Mutating a minibinder against an Escherichia coli ATP-binding protein

The target is an ATP-binding protein from Escherichia coli.

Target sequence: IINYNNKIKIKYDILSAIVDIVYNLVNNAIKYSLLHPSNVNIEIECIADKTTNKVSIEVRNDCLAVCNYEEKNQELIKYSAPVSSENLRSLMQREGGNTGIARVKSAIRYELNAREEVTLRYLSENNFSATASFRNAKGLIYD

Starting binder: SSSRVARSRTRVQPQLVRNPDGEVVAVRYILELETEDGRRHRLELYVPLDDRGRIRSSSLREIGRR

Predicted structure:
Amino acid sequence: IINYNNKIKIKYDILSAIVDIVYNLVNNAIKYSLLHPSNVNIEIECIADKTTNKVSIEVRNDCLAVCNYEEKNQELIKYSAPVSSENLRSLMQREGGNTGIARVKSAIRYELNAREEVTLRYLSENNFSATASFRNAKGLIYD
Amino acid sequence: SSSRVARSRTRVQPQLVRNPDGEVVAVRYILELETEDGRRHRLELYVPLDDRGRIRSSSLREIGRR
């Protein structure tokens, strides 16, 4: 077991945005794993690069096996595509849910005033990853 | 050369929530965030289940605050 002893501390002025991002990523991890929620283990990894001012928040979760996961990853590339403000608003208002990634993008764009980068992919047939990244030196990141 | 990178990794396991009769009615996850003053903020993701064990909804709240 490798313990990372570098802690990331969050400035209060961005706390609500970070909470929104983490909540929506974790909520998606549980909702779309296709496992009973009691069996969904989650790992949250935050990386802050002081040189580039890039922050990434990755949520990884257990999921029901997806035998063709590499093919599914090709379909997930669409979540990394740029989205207009009008389309983002539409995605967030969509009835029936499936709005979590749009809400992550909105938090980065409008609450953090940053350009969002989101990547969804299976790491293996039983493990999924969602990563939200942005450049924001003011709101983070220490020791 | 990697001293300019801060990293945090947390494993979060589900906890079962039972009613007084012992029936599982929800699953909860406890998330922790640390702010610049060193305070830890505990957040509860609460996931109620229907009678077939399927997710009904989810909500988030800060706990341990009053």

Every structure and effect described here is a computed prediction, not a measurement.

Q: Binder Ser8 and Thr10 pair backbones with target Cys46 and Ile44, while Gln13 grazes target Asn41. If I introduce S8T/T10Q/Q13R, does predicted binding go down?

A: No, it goes up, and this mutant becomes the incumbent, the design we build on. The pairing persists and Gln10 now lies against target Ile44. That packing may help, though the three mutations share the credit.

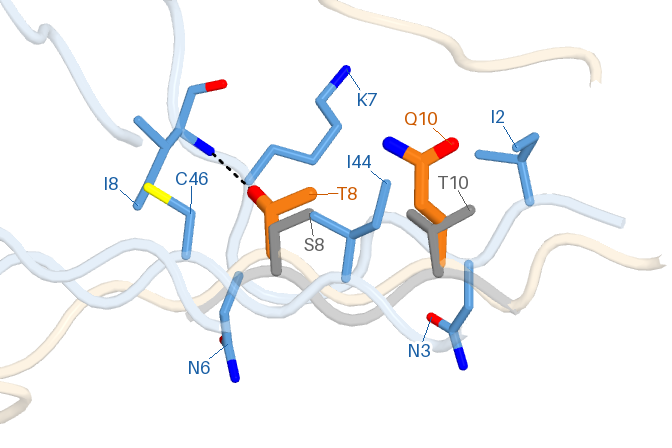
S8T and T10Q near target Ile8, Ile44 and Cys46, with old side chains gray, new ones orange and target residues blue. Only one of the repeated predictions is pictured each time, with dashes for its possible hydrogen bonds; the text counts only contacts that most of the models share.

Q: Binder Arg4 bonds to target Lys50's backbone, Glu36 to target Ile10 and Tyr12, and Leu49 brushes target His36 and Pro37. Would you expect R4V/E36W/L49F to destabilise the complex?

A: Yes, it is likely destabilised. All three newcomers find packing, but hydrogen bonds to target Lys50 and Tyr12 disappear, probably a poor exchange.

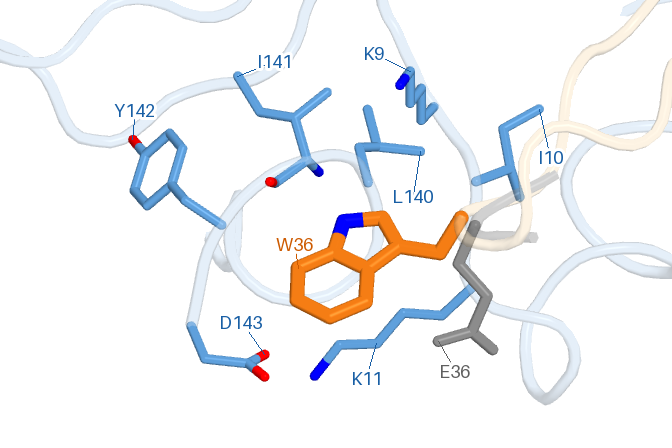
E36W beside target Lys9, Ile10, Lys11 and Ile141.

Q: Binder Leu16 rests on target Ser38, and Glu36 on target Lys11 and Tyr12. Is L16P/E36D a predicted gain in affinity?

A: No, modelled affinity is about unchanged, so the incumbent stays. Pro16 loses its contact and the shorter Asp36 lets go of target Tyr12. New packing of binder His41 on target Leu15 may compensate.

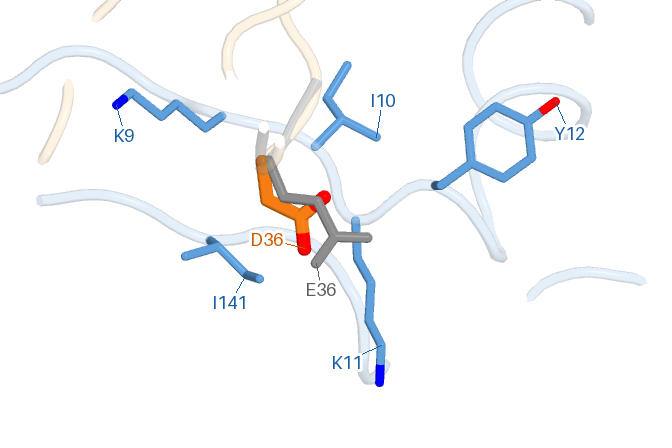
E36D beside target Ile10, Lys11 and Tyr12.

Q: Binder His41 scarcely reaches target Tyr12 and Leu15, while Ser58 hydrogen-bonds to target Tyr23 and Asn27. Would H41L/S58I be a gain or a loss for predicted binding?

A: A gain is predicted, and both mutations join the incumbent. Leu41 settles on target Leu15, and Ile58 covers target Asn27, Ile30 and Lys31 while its backbone bonds to target Tyr23. This helical surface seems to suit aliphatic side chains, which can shield its nonpolar patches from water.

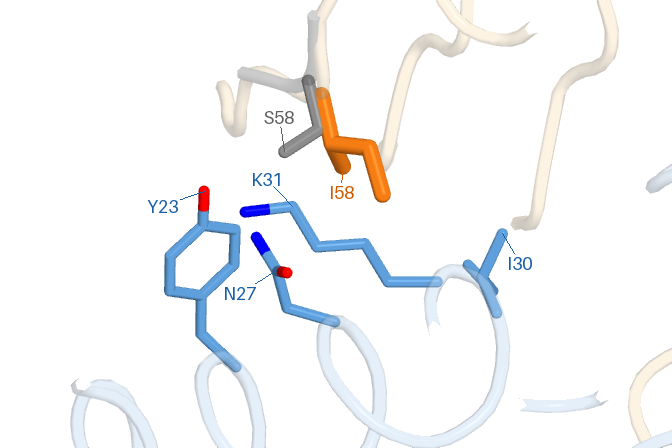
S58I with target Tyr23, Asn27, Ile30 and Lys31.

Q: Binder Arg11 forms a salt bridge with target Glu43, Pro14 sits on the target's Ser38 loop, and Leu45 meets target Tyr23 and Val26. If I introduce R11K/P14N/L45Q, does computed binding go down?

A: Yes, it drops. Lys11 lacks the bridge, Asn14 hardly reaches the loop, and Gln45 keeps its neighbours while bonding to target Tyr23's backbone. Looser loop packing or burial of a polar amide could be responsible.

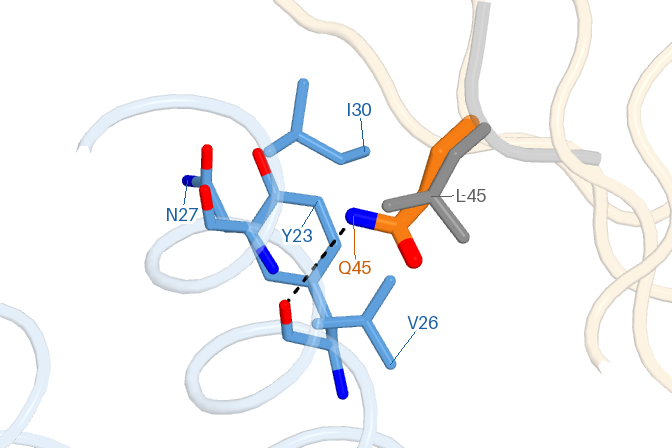
L45Q among target Tyr23, Val26, Asn27 and Ile30.

Q: Binder Val12 and Tyr29 both touch target Ile42, and Tyr29 hydrogen-bonds to the backbone of target Pro37 and Val40. Would you expect V12R/Y29F to destabilise the complex?

A: Yes, the predicted destabilisation is large. Phe29 still packs but has no hydroxyl for those bonds, and Arg12 keeps only its backbone pairing. Either loss could matter.

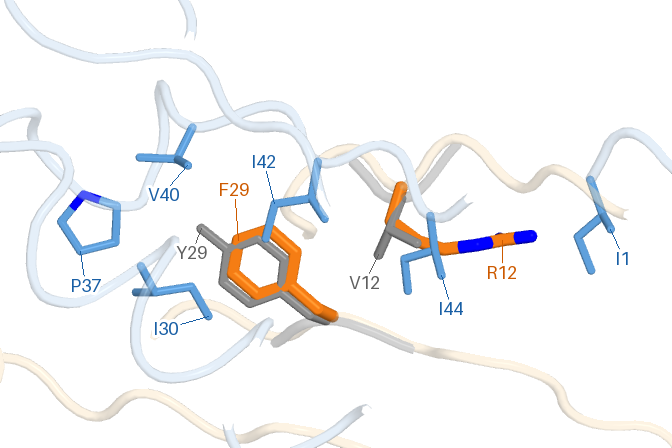
Y29F and V12R near target Ile30, Pro37, Val40 and Ile42.

Q: Binder Thr8 touches target Ile8, Glu36 target Lys11 and Tyr12, and Leu60 target Tyr23. Does T8S/E36D/L60I gain affinity in the prediction?

A: No, it reduces predicted affinity. Asp36 trades target Tyr12 for Ile141, while the other two keep their partners. E36D was tolerated in an earlier mutant, so the contacts offer no clear explanation.

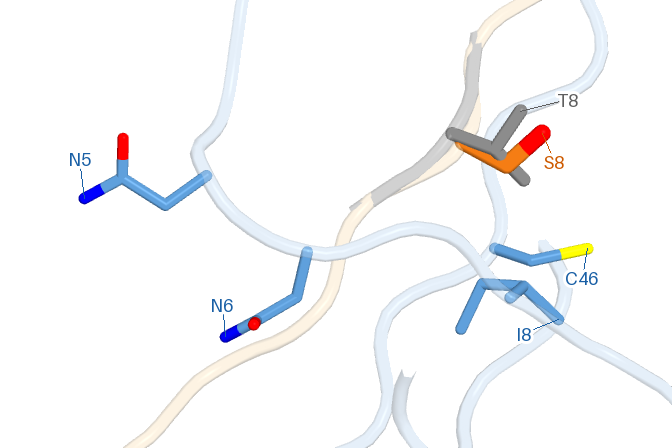
T8S near target Ile8 and Cys46.

Q: Binder Tyr29 bonds to the target's Pro37 loop, Glu36 to target Tyr12's backbone, and Leu60 leans on target Tyr23. Would Y29F/E36R/L60F be a gain or a loss?

A: A loss for modelled binding. Phe60 adds contact with target Val19, but Arg36 retains only backbone pairing and Phe29 again forfeits the loop bonds. The missing hydroxyl is a recurring suspect.

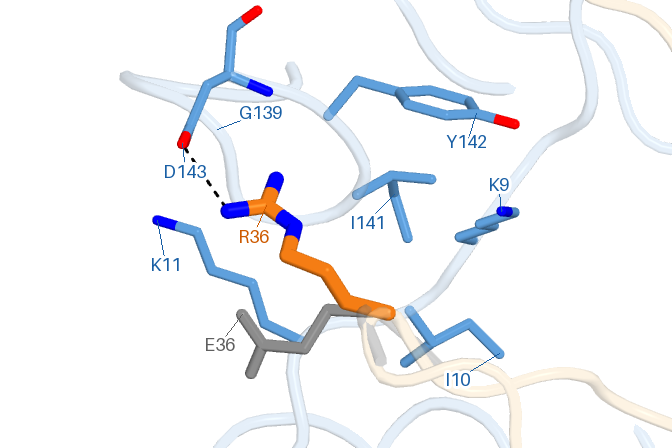
E36R beside target Lys9, Ile10 and Lys11.

Q: Binder Arg4 pairs with target Lys50, Gln10 lies against target Ile44, and Arg13 now bonds to target Asn41. If I introduce R4S/Q10T/R13Q, does predicted binding go down?

A: Yes, it falls. Ser4 gains hydrogen bonds to target Thr51 and Tyr142, but the two reversions give up the Ile44 packing and the Asn41 bond. Those contacts may be worth more than the new ones.

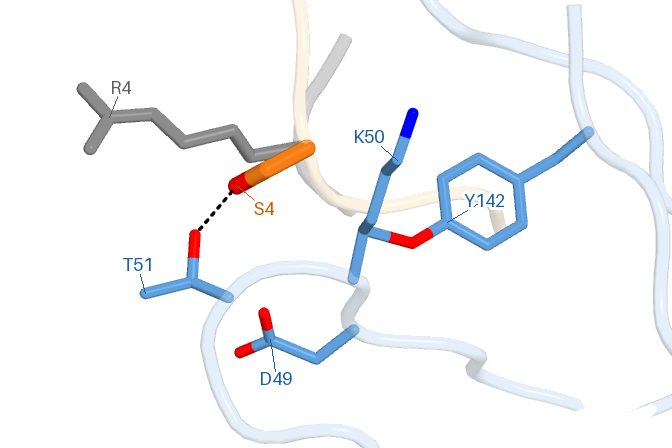
R4S near target Lys50, Thr51 and Tyr142.

Q: Binder Tyr29 nestles against target Ile30 and Ile42, and Leu45 against target Tyr23 and Val26. Would you expect Y29E/L45F to destabilise the complex?

A: Yes, likely by a large margin. No reliable placement of the binder emerges, so new contacts cannot be read. A charge among nonpolar residues, or crowding by the larger ring, is a plausible cause.

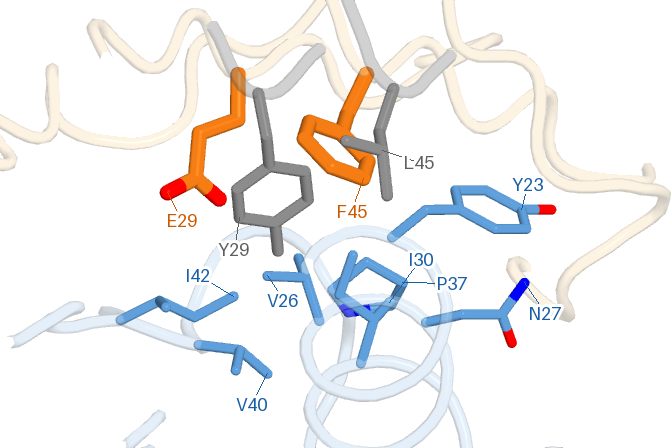
L45F and Y29E laid onto the incumbent's pose, near target Tyr23, Val26, Ile30 and Ile42.

Q: Binder Arg11 pairs its charge with target Glu43, while Arg65 skims target Tyr12 and Leu15. Is R11W/R65W a predicted gain in affinity?

A: No, expected affinity is about the same, and the incumbent stays. Trp11 rests on target Glu43, and Trp65 on target Tyr12 and Leu15. Either the salt bridge is dispensable or new contacts offset its loss.

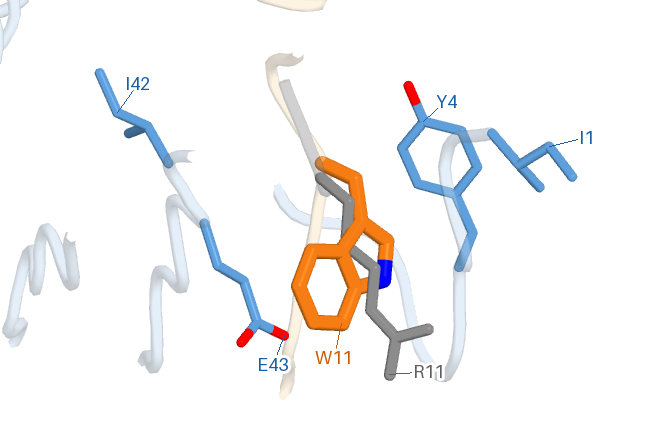
R11W near target Tyr4, Ile42 and Glu43.

Q: Binder Pro14 touches target Ser38, Val40 and Asn41, Asp37 bonds to target Tyr12, and Leu60 meets target Tyr23. Would P14Y/D37K/L60I be a gain or a loss?

A: A large loss in predicted binding. The binder docks differently, with Lys37 by target Ile30 and Ile60 by target Ile44 and Cys46. Changing two contact loops together may undermine the original fit.

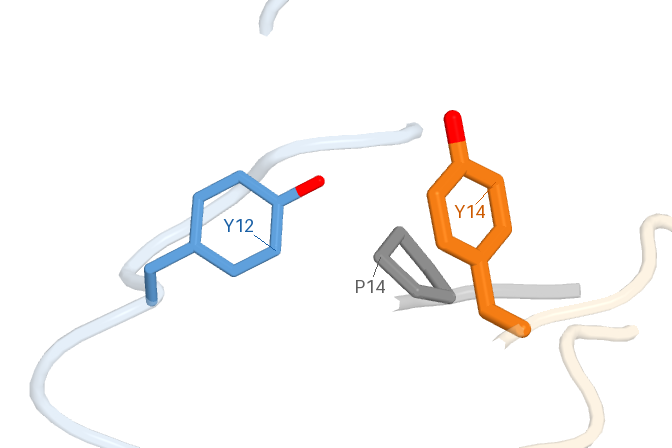
P14Y near target Tyr12, with the old binder laid onto the mutant's pose.

Q: Binder Arg13 bonds to target Asn41, Val27 touches target Pro37 and Ser38, and Glu32 has no lasting target partner. If I introduce R13H/V27W/E32Y, does modelled binding go down?

A: Yes, it drops. His13 keeps the bond, Tyr32 stays unengaged, and Trp27 adds target His36, but binder Pro14 and Leu16 shed contacts along that target loop. The bulky indole may disturb their fit.

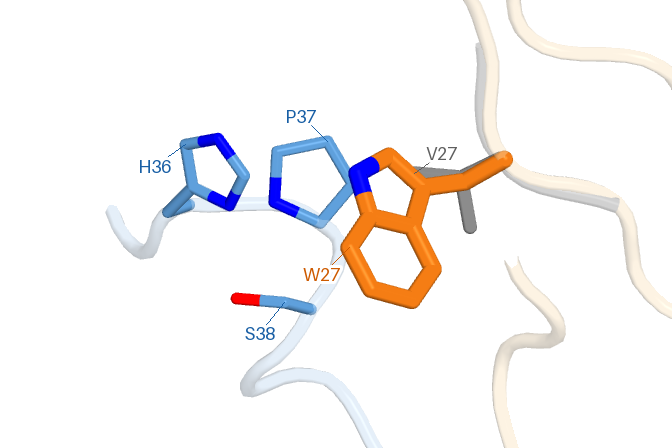
V27W beside target His36, Pro37 and Ser38.

Q: Binder Ala6 tucks against target Ile8 and Tyr142, Arg11 bridges to target Glu43, and Leu49 grazes target His36 and Pro37. Would you expect A6M/R11F/L49Y to destabilise the complex?

A: Yes, it is likely destabilised. Met6 adds target Lys7 and Lys50, Phe11 adds target Asn41, and Tyr49 leans on target His36. The extra contact apparently fails to repay the lost salt bridge or the cost of fitting larger side chains.

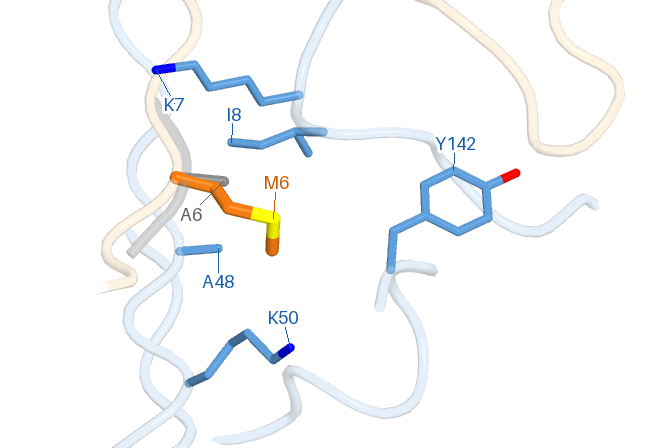
A6M among target Lys7, Ile8, Lys50 and Tyr142.

Q: Binder Ser2 has no consistent target contact, while Glu36 pairs with target Ile10 and touches target Lys11 and Tyr12. Does S2T/E36I gain affinity in the prediction?

A: No, computed affinity holds about steady, and the incumbent stays. Thr2 remains free, and Ile36 keeps the pairing and packing without the bond to target Tyr12's backbone. The carboxylate therefore seems optional.

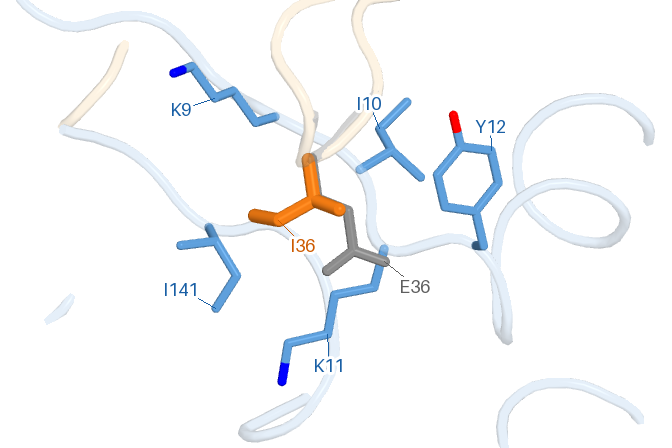
E36I beside target Ile10, Lys11 and Tyr12.

Q: Binder Arg9 forms salt bridges with target Glu43 and Glu45, and Thr35 hydrogen-bonds to target Tyr12. Would R9K/T35Y be a gain or a loss?

A: A large predicted loss. Lys9 bridges only to target Glu43, while Tyr35 touches target Tyr12 and Leu15 without the hydrogen bond. Arginine's broad guanidinium may span the acids better, and threonine may fit better than a ring, but the effects cannot be separated.

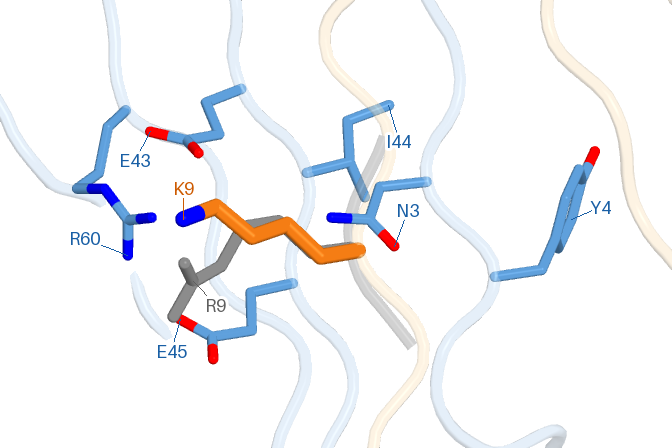
R9K near target Glu43, Glu45 and Arg60.

The best design carries S8T/T10Q/Q13R/H41L/S58I and is predicted to bind far better than the start, with a confidently modelled interface.

Final binder: SSSRVARTRQRVRPQLVRNPDGEVVAVRYILELETEDGRRLRLELYVPLDDRGRIRSISLREIGRR

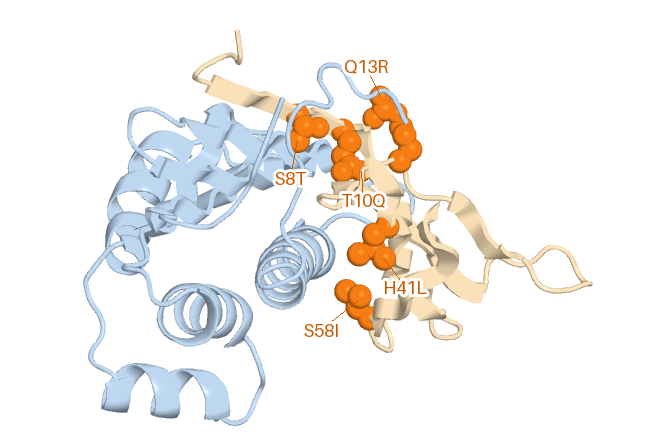
The whole final complex, with the target pale blue, the binder pale orange and side chains that differ from the start as orange spheres.

The predictions favor a binder strand, running from about position 4 to 12, that pairs with the target backbone from Lys50 to Ile42. Along it they favor a small Ala6, Arg9 facing target Glu43 and Glu45, and Gln10 and Val12 covering target Ile44 and Ile42. Against the target's helical surface, from Leu15 to Lys31, they favor aliphatic side chains such as binder Leu41, Leu45, Ile58 and Leu60.

At the target's loops, they favor well-placed hydrogen bonds: binder Tyr29 to the backbone of target Pro37 and Val40, with compact Pro14 and Val27 nearby, and binder Thr35 and Asp37 to target Tyr12. They lean against removing Tyr29's hydroxyl, putting polar or charged groups on the nonpolar face, and adding large rings merely for more contact. Because every mutant combines mutations, each single-position preference remains an inference.